User: The target is a PerC family transcriptional regulator from Enterobacteriaceae, and the starting design is a 66-residue minibinder.

Target: MVDKFERQKAVAHYLLENPQACPAQISEALCLTDRATRYVIGVMTESGMIIRTRNAIDGRIHNFVVSDWYADELVNGPAPEPTERGQLRQLQATATQLEKRGLWRRAATVWAELSRLQKTVTGVALIASQRNRCVRRARA

Starting design: SRLSPRQQAAVLEEFGESPEVRAELERLLARGMSAADFGRALMDVMKRHGEYPRYTGRRWAEIMAQ

Predicted complex (target, then binder):
């Protein structure tokens, strides 16, 4: 099966070399039907990979450019996961897993660690409320 | 088109690790934005909270592909 991301990459590479191309130009260049082109550019637009604009001369025509973040990804590859964000994600996943298992005291401990890693008063307060909920559930 | 409830849950699971960010995203989701508009707002929120645009964009695209 052709990787769906390969078609998306082909559209993006064409648009990088032909910015502001319209769907008809994309269809012709990539040998796609009009229906296939509408589908792939629709998906890519909703995903933020490309940006739809109206043609400056004829506003009924839509033109496309690759978004900055996707262009950057195509050149430089995926961003490395930030170490701090990875730690926060793991702790939150651990806390949630412990709650699903009913291990409320252990979950509260993990939420407490998360609160110490927050950088704002609002963030600390929101995480603390999660910890307090777990403490209450542990006593019931 | 708008985000399905499944897509909304996926957004909060992926990006809502910080309760501050989660609350901000919940407010944006409540506005009933189109997927394209929400994606742009999401990029702004996550950039303000230190996320690489390439990372946010890729994860968003994966959610939209589900």
């Amino acid at each position: 099966m052709v990787d769906k991301f390969e078609r998306q990459k082909a559209v993006a590479h064409y648009l990088l070399e032909n910015p502001q191309a319209c769907p008809a130009q994309i269809s012709e260049a990539l040998c796609l039907t009009d229906r296939a082109t509408r589908y792939v550019i629709g998906v890519m637009t909703e995903s933020g990979m490309i940006i739809r604009t109206r043609n400056a001369i004829d506003g009924r025509i839509h033109n496309f450019v690759v978004s900055d973040w996707y262009a950057d990804e195509l050149v430089n590859g995926p961003a490395p996961e930030p170490t701090e964000r990875g730690q926060l994600r793991q702790l939150q996943a651990t806390a949630t897993q412990l709650e699903k298992r009913g291990l409320w005291r252990r979950a509260a401990t993990v939420w407490a660690e998360l609160s110490r890693l927050q950088k704002t008063v609002t963030g600390v307060a929101l995480i603390a409320s999660q910890r307090n909920r777990c403490v209450r559930r542990a006593r019931a | 088109s708008r985000l399905s409830p499944r897509q909304q849950a996926a957004v909060l699971e992926e990006f809502g690790e910080s309760p501050e960010v989660r609350a901000e995203l919940e407010r944006l989701l409540a506005r009933g934005m189109s997927a394209a508009d929400f994606g742009r707002a999401l990029m702004d929120v996550m950039k303000r909270h230190g996320e690489y645009p390439r990372y946010t964009g890729r994860r968003w695209a994966e959610i939209m592909a589900q």

How does the binder sit?

Advisor: Every structure and outcome here is inferred by computation rather than observed. From binder helix 3, A35 rests against target E46 and M43 against target W69. In helix 4, R54 and R58 form salt bridges with target D72 and E73 respectively, Y55 meets target A79, and W60 and M64 cover target E46 and S47. Binder E14 pairs with target R89, and binder E51 with target R85. This design is the current lead, and each step is compared with the lead at that point.

User: What does the binder mutation G57W do?

Advisor: It underperforms heavily in silico. G57, in helix 4, only grazes target S47 and W69, and with tryptophan there is no reliable pose. Glycine has no side chain, so it may let the helix approach where a large ring cannot fit.

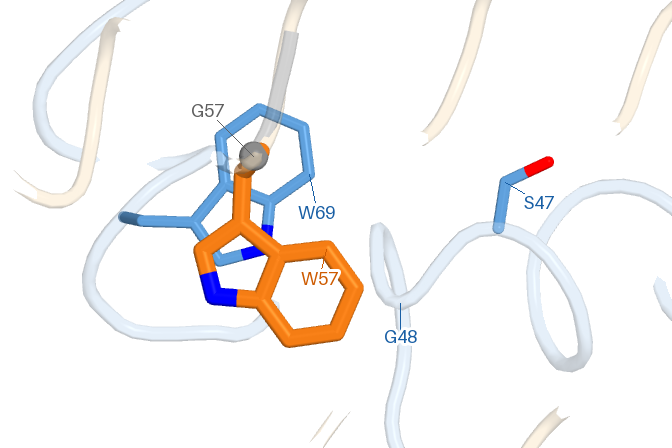
G57W near target S47, G48 and W69, with the old side chain in gray, the new one in orange and target residues in blue. These views use one predicted model apiece and draw its polar contacts as dashes; the discussion ignores those that don't recur across predictions.

User: And E17G+G57Y+W60T?

Advisor: This combination also underperforms by a wide margin, and the binder cannot be placed with confidence. Its loop residue E17 has no stable contact to lose, but W60 hydrogen-bonds to the backbone of target E46 and leans on target S47. Shrinking it could hurt, as could a ring at 57, though this step cannot apportion blame.

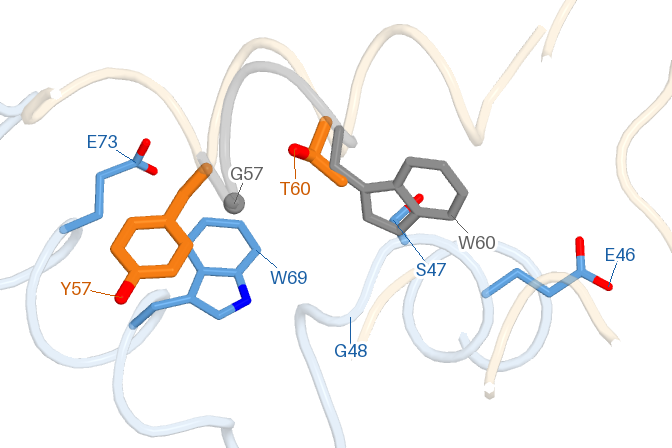
G57Y and W60T beside target E46, S47 and W69.

User: What about E20T?

Advisor: It performs on a par with the current lead and is not kept. Neither glutamate nor threonine at this helix 2 position holds a contact with the target.

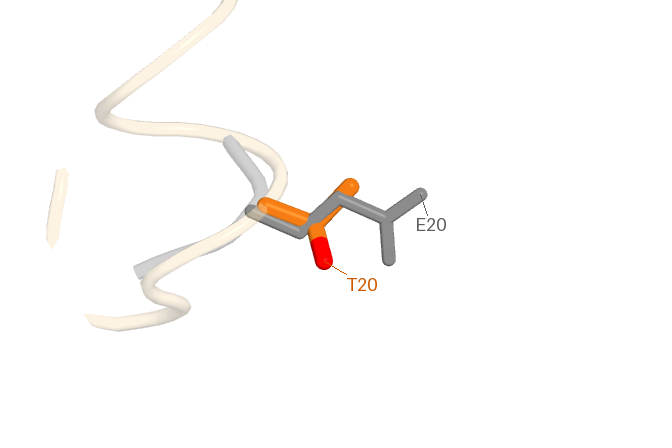
E20T, with no target residue close enough to draw.

User: How does S18T fare?

Advisor: The prediction is essentially unchanged, so serine stays. The pose moves, but this loop position engages the target no more steadily with threonine's extra methyl group.

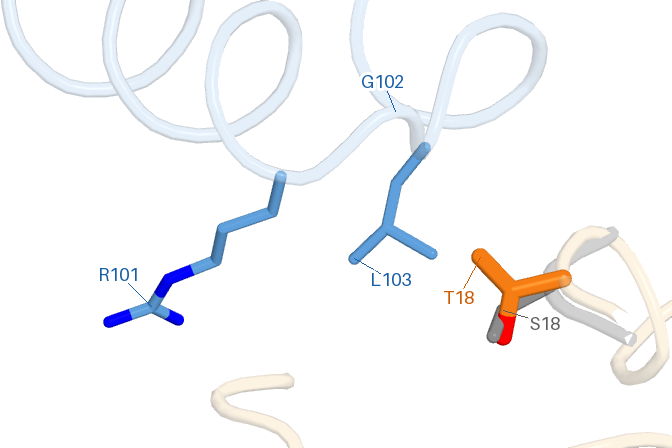
S18T with target R101, G102 and L103.

User: What happens with G39F?

Advisor: It strongly outperforms the starting design in silico and becomes the current lead. Glycine at this helix 3 position makes no lasting contact, whereas phenylalanine lies against target G48 and W69. The ring probably fills empty space and buries nonpolar surface, and replacing glycine may also steady the helix.

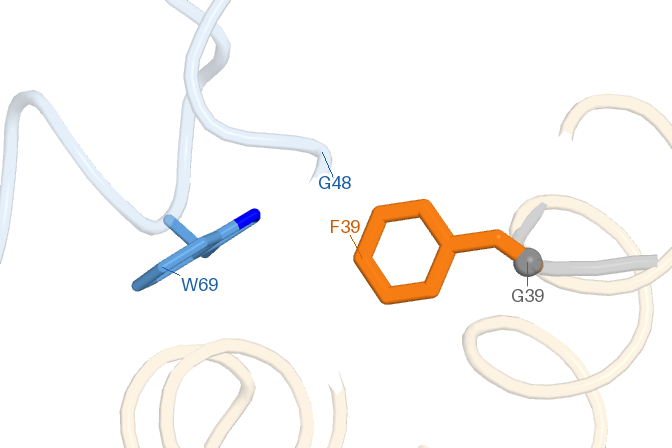
G39F beside target G48 and W69.

User: With F39 carried forward, what does R58Y do?

Advisor: It underperforms severely. In helix 4, R58 forms a salt bridge with target E73 and rests on target A79. Tyrosine offers bulk without positive charge, which may explain why no dependable pose emerges.

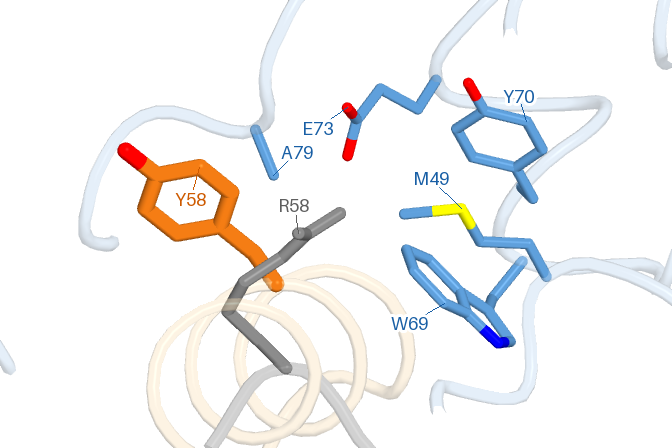
R58Y with target W69, E73 and A79.

User: And P53T?

Advisor: It roughly ties the current lead and is not adopted. P53, in helix 4, brushes target W69, while threonine has no steady partner. In the shifted pose, binder A35 meets target E46, F39 reaches target I51, and R40 hydrogen-bonds to the backbone of target R52, but M43 leaves target W69. These changes may cancel out.

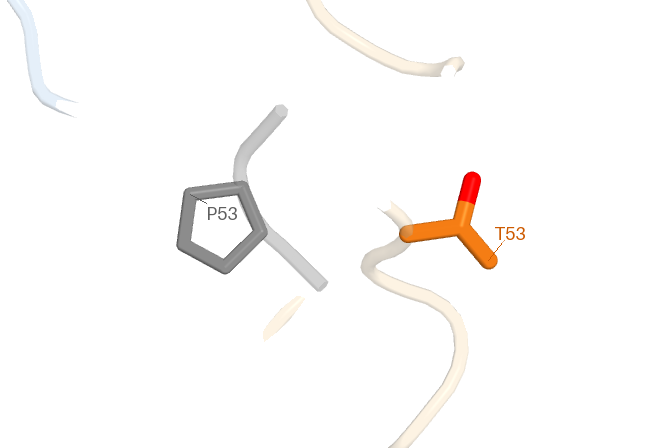
P53T, with no target residue in drawing range.

User: How about R58M?

Advisor: In silico, it greatly underperforms the current lead. Methionine is long and flexible like arginine, but cannot form the salt bridge with target E73, and the binder finds no convincing placement. A long side chain alone seems insufficient.

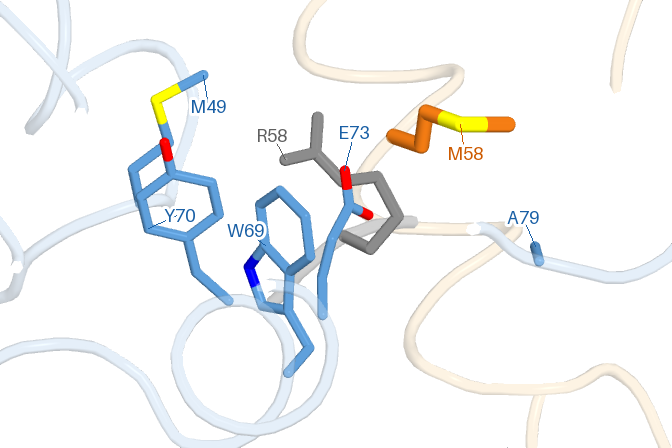
R58M near target W69, E73 and A79.

User: What does G50I do?

Advisor: It underperforms by a large margin. Binder loop residue G50 shares a backbone hydrogen bond with target V121, whereas isoleucine merely skims target R85. The pose shifts, and binder M43 loses target W69. New hydrogen bonds from binder S1 to target E46 and from the backbone of binder E14 to target R85 do not compensate. The loop may need a shape that glycine adopts more easily than branched isoleucine.

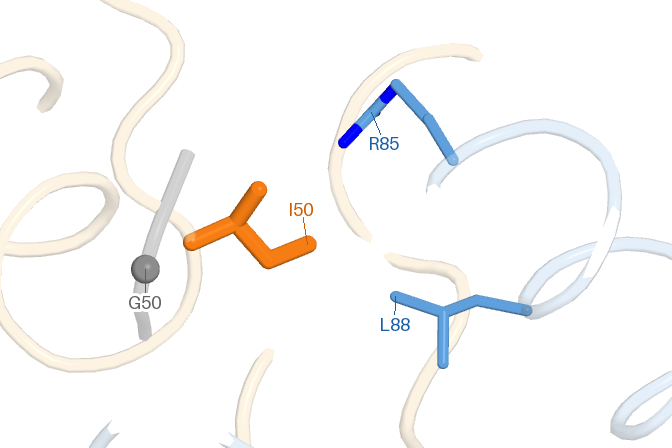
G50I with target R85 and L88.

User: What about R58K?

Advisor: Lysine underperforms sharply in silico. It retains the positive charge, yet gives no trustworthy pose. Arginine's longer reach and flat guanidinium group may be what let it pair with target E73 while lying against target A79.

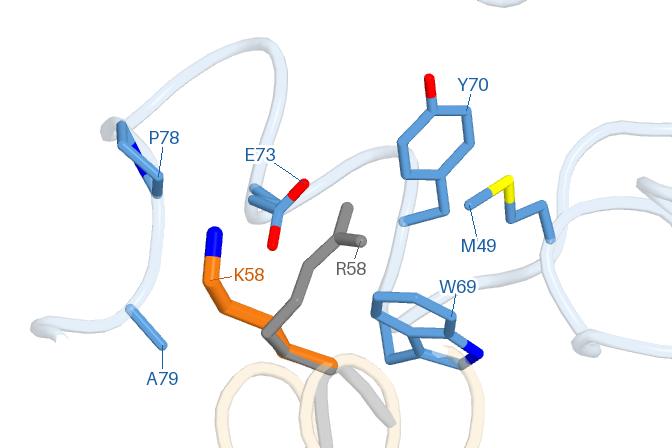
R58K beside target E73, P78 and A79.

User: And R58N?

Advisor: This mutation underperforms heavily too, so R58 stays. Asparagine hydrogen-bonds to target E73 in a shifted pose, but the salt bridge and the contact with target A79 are gone. Taken with tyrosine, methionine and lysine, it suggests that the site needs arginine's charge, length and shape together.

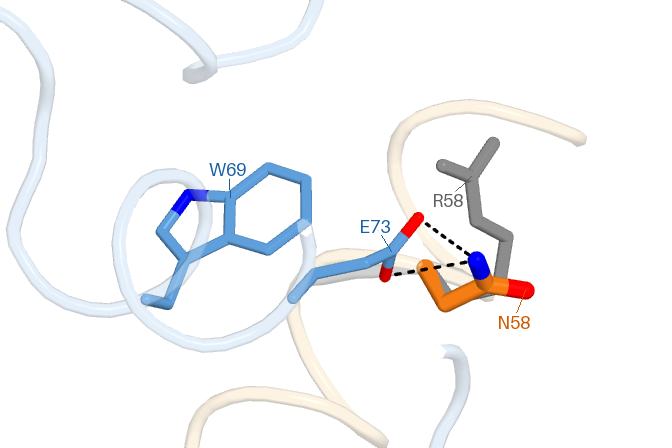
R58N with target W69 and E73.

User: How does G57A fare?

Advisor: It falls far short of the current lead in silico. Glycine's light touch on target S47 and W69 gives way to an uncertain placement. Since a methyl group is rejected, as tryptophan is, there is probably almost no room here.

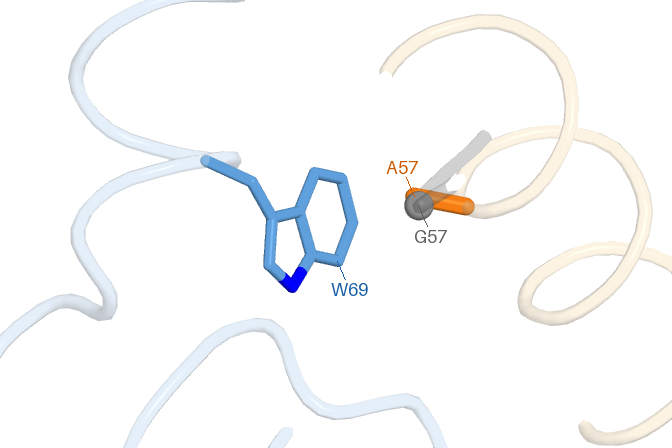
G57A next to target W69.

User: What happens with A65Q?

Advisor: It outperforms the current lead in silico and is carried forward with F39. Alanine, near the end of helix 4, has no stable partner. Glutamine hydrogen-bonds to target Q8 and S47 and nestles against target V43 and S47, so its length and amide appear to suit this partly polar patch. The pose also adjusts, bringing binder Y52, Y55 and A61 against target A79, E81 and M49 respectively.

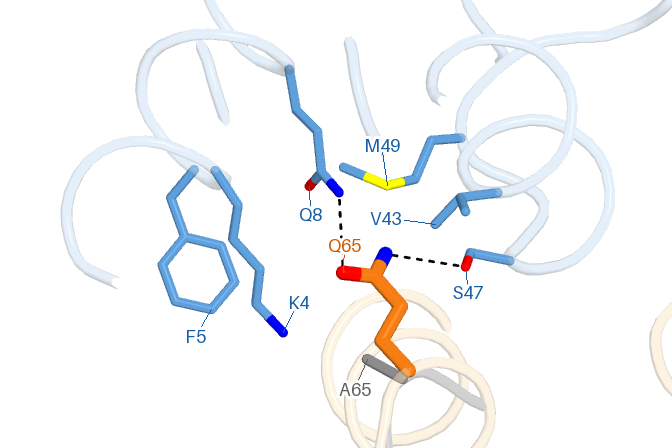
A65Q with target Q8, V43 and S47.

User: What about P5E+E14Q+R22Y?

Advisor: Together they underperform severely, with no reliable pose. Binder P5 in helix 1 and R22 in helix 2 lack steady contacts, and E14 in helix 1 now only brushes target R85 and R89. Losing a negative charge near those arginines might matter, but the contacts do not explain so large a drop, and no mutation is isolated.

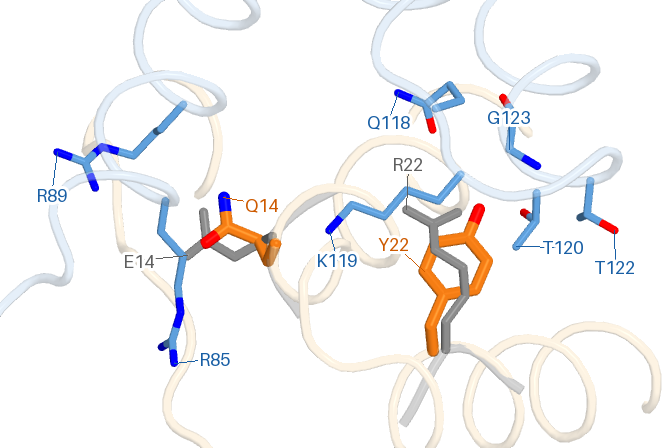
E14Q and R22Y with target residues including R85, R89 and K119.

User: And R40Q?

Advisor: It comes out level with the current lead, which stays as it is. Neither arginine nor glutamine at this helix 3 position engages the target consistently.

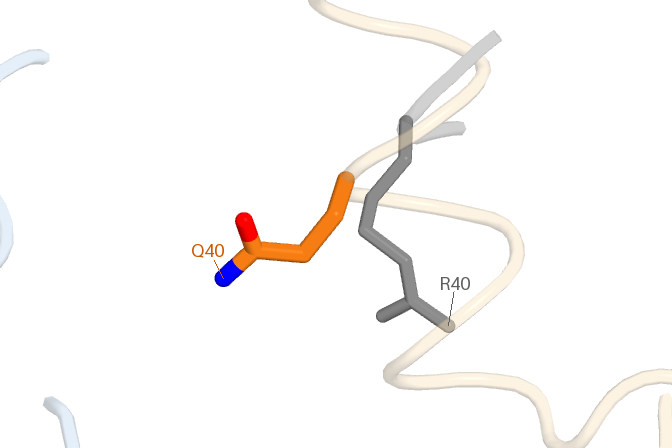
R40Q, with no target residue near enough to show.

User: What does R40Q+W60Y+A61V do?

Advisor: This set outperforms in silico, and all three mutations join the current lead. In helix 4, Y60 stays against target S47 but lacks tryptophan's hydrogen bond to the backbone of target E46. V61 touches target S47, M49 and W69, where alanine reaches only M49. Q40 grazes target I51, while binder A35 and A36 settle against target E46 and T45. Valine's fuller packing is a plausible contributor, and R40Q alone is neutral, but the credit cannot be assigned to one mutation.

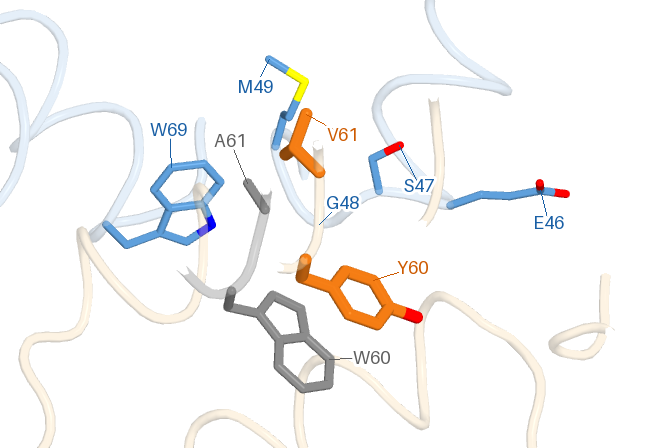
A61V and W60Y beside target E46, S47, M49 and W69.

User: From there, how does Y60K fare?

Advisor: It underperforms drastically. Tyrosine lies against target S47, whereas the lysine variant has no well-defined pose. A flexible, charged chain is probably a poor substitute for the broad ring that tyrosine or tryptophan supplies.

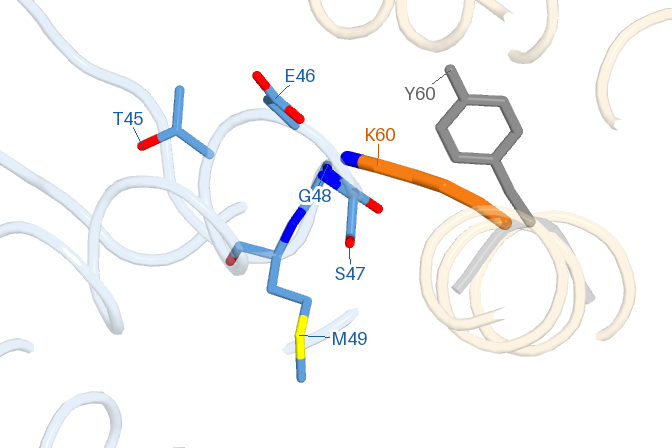
Y60K near target E46, S47 and G48.

User: What about R54E?

Advisor: It underperforms the current lead in silico. R54, in helix 4, forms a salt bridge with target D72, hydrogen-bonds to the backbone of target G77 and lies along target D72, E73 and A79. Glutamate keeps only the contact with D72, where the negative charges likely repel. The pose shifts, and binder Y52 loses target P80.

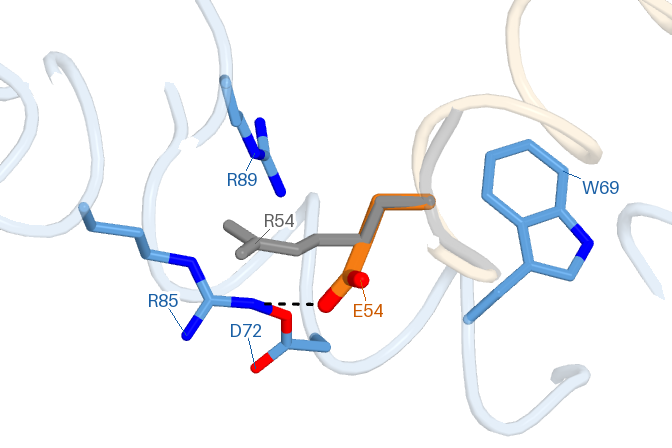
R54E with target W69, D72, R85 and R89.

User: And Q65A?

Advisor: Returning to alanine underperforms, so Q65 stays. The hydrogen bonds to target Q8 and S47 disappear, along with the packing against target V43 and S47, and the pose moves. This mirrors the A65Q step and supports a role for the glutamine side chain.

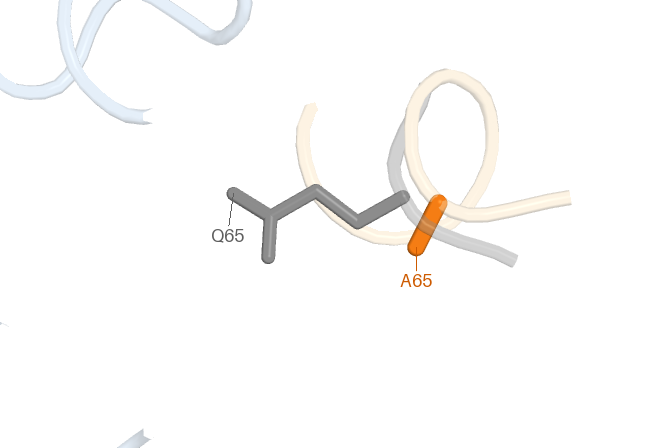
Q65A, with no target residue close enough to appear.

User: Which design ranks highest overall?

Advisor: The one carrying G39F+R40Q+W60Y+A61V+A65Q. It far outperforms the starting design in silico, and its interface is predicted with confidence.

Final design: SRLSPRQQAAVLEEFGESPEVRAELERLLARGMSAADFFQALMDVMKRHGEYPRYTGRRYVEIMQQ

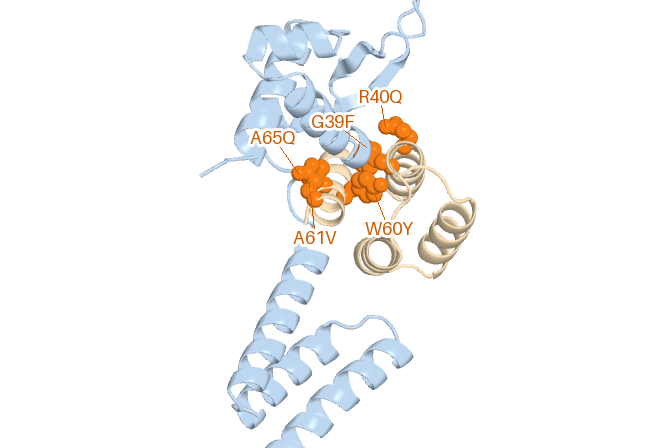
The whole final complex, with the target in pale blue, the binder in pale orange and side chains that differ from the start as orange spheres.

User: What does this target want from a binder?

Advisor: The predictions favor close packing over target S47, G48, M49 and W69 from binder helices 3 and 4. That means an aromatic ring at binder position 39, supported by M43 and M64, and another ring at 60. Compact, nonpolar V61 fits alongside, although its benefit is seen only in combination.

Around that patch, they favor matched polar groups: arginines at binder 54 and 58 facing acidic target D72 and E73, and glutamine at binder 65 reaching target Q8 and S47. Binder E51 also pairs with target R85, though no step tests it. The mutations tried alone at binder 18, 20, 40 and 53 make little difference.

For predicted binding, the changes to avoid in the binder are adding a side chain at G57, putting a bulky branched residue at G50, reversing the charge at 54, trading the ring at 60 for lysine, and replacing R58, even with a residue of the same charge.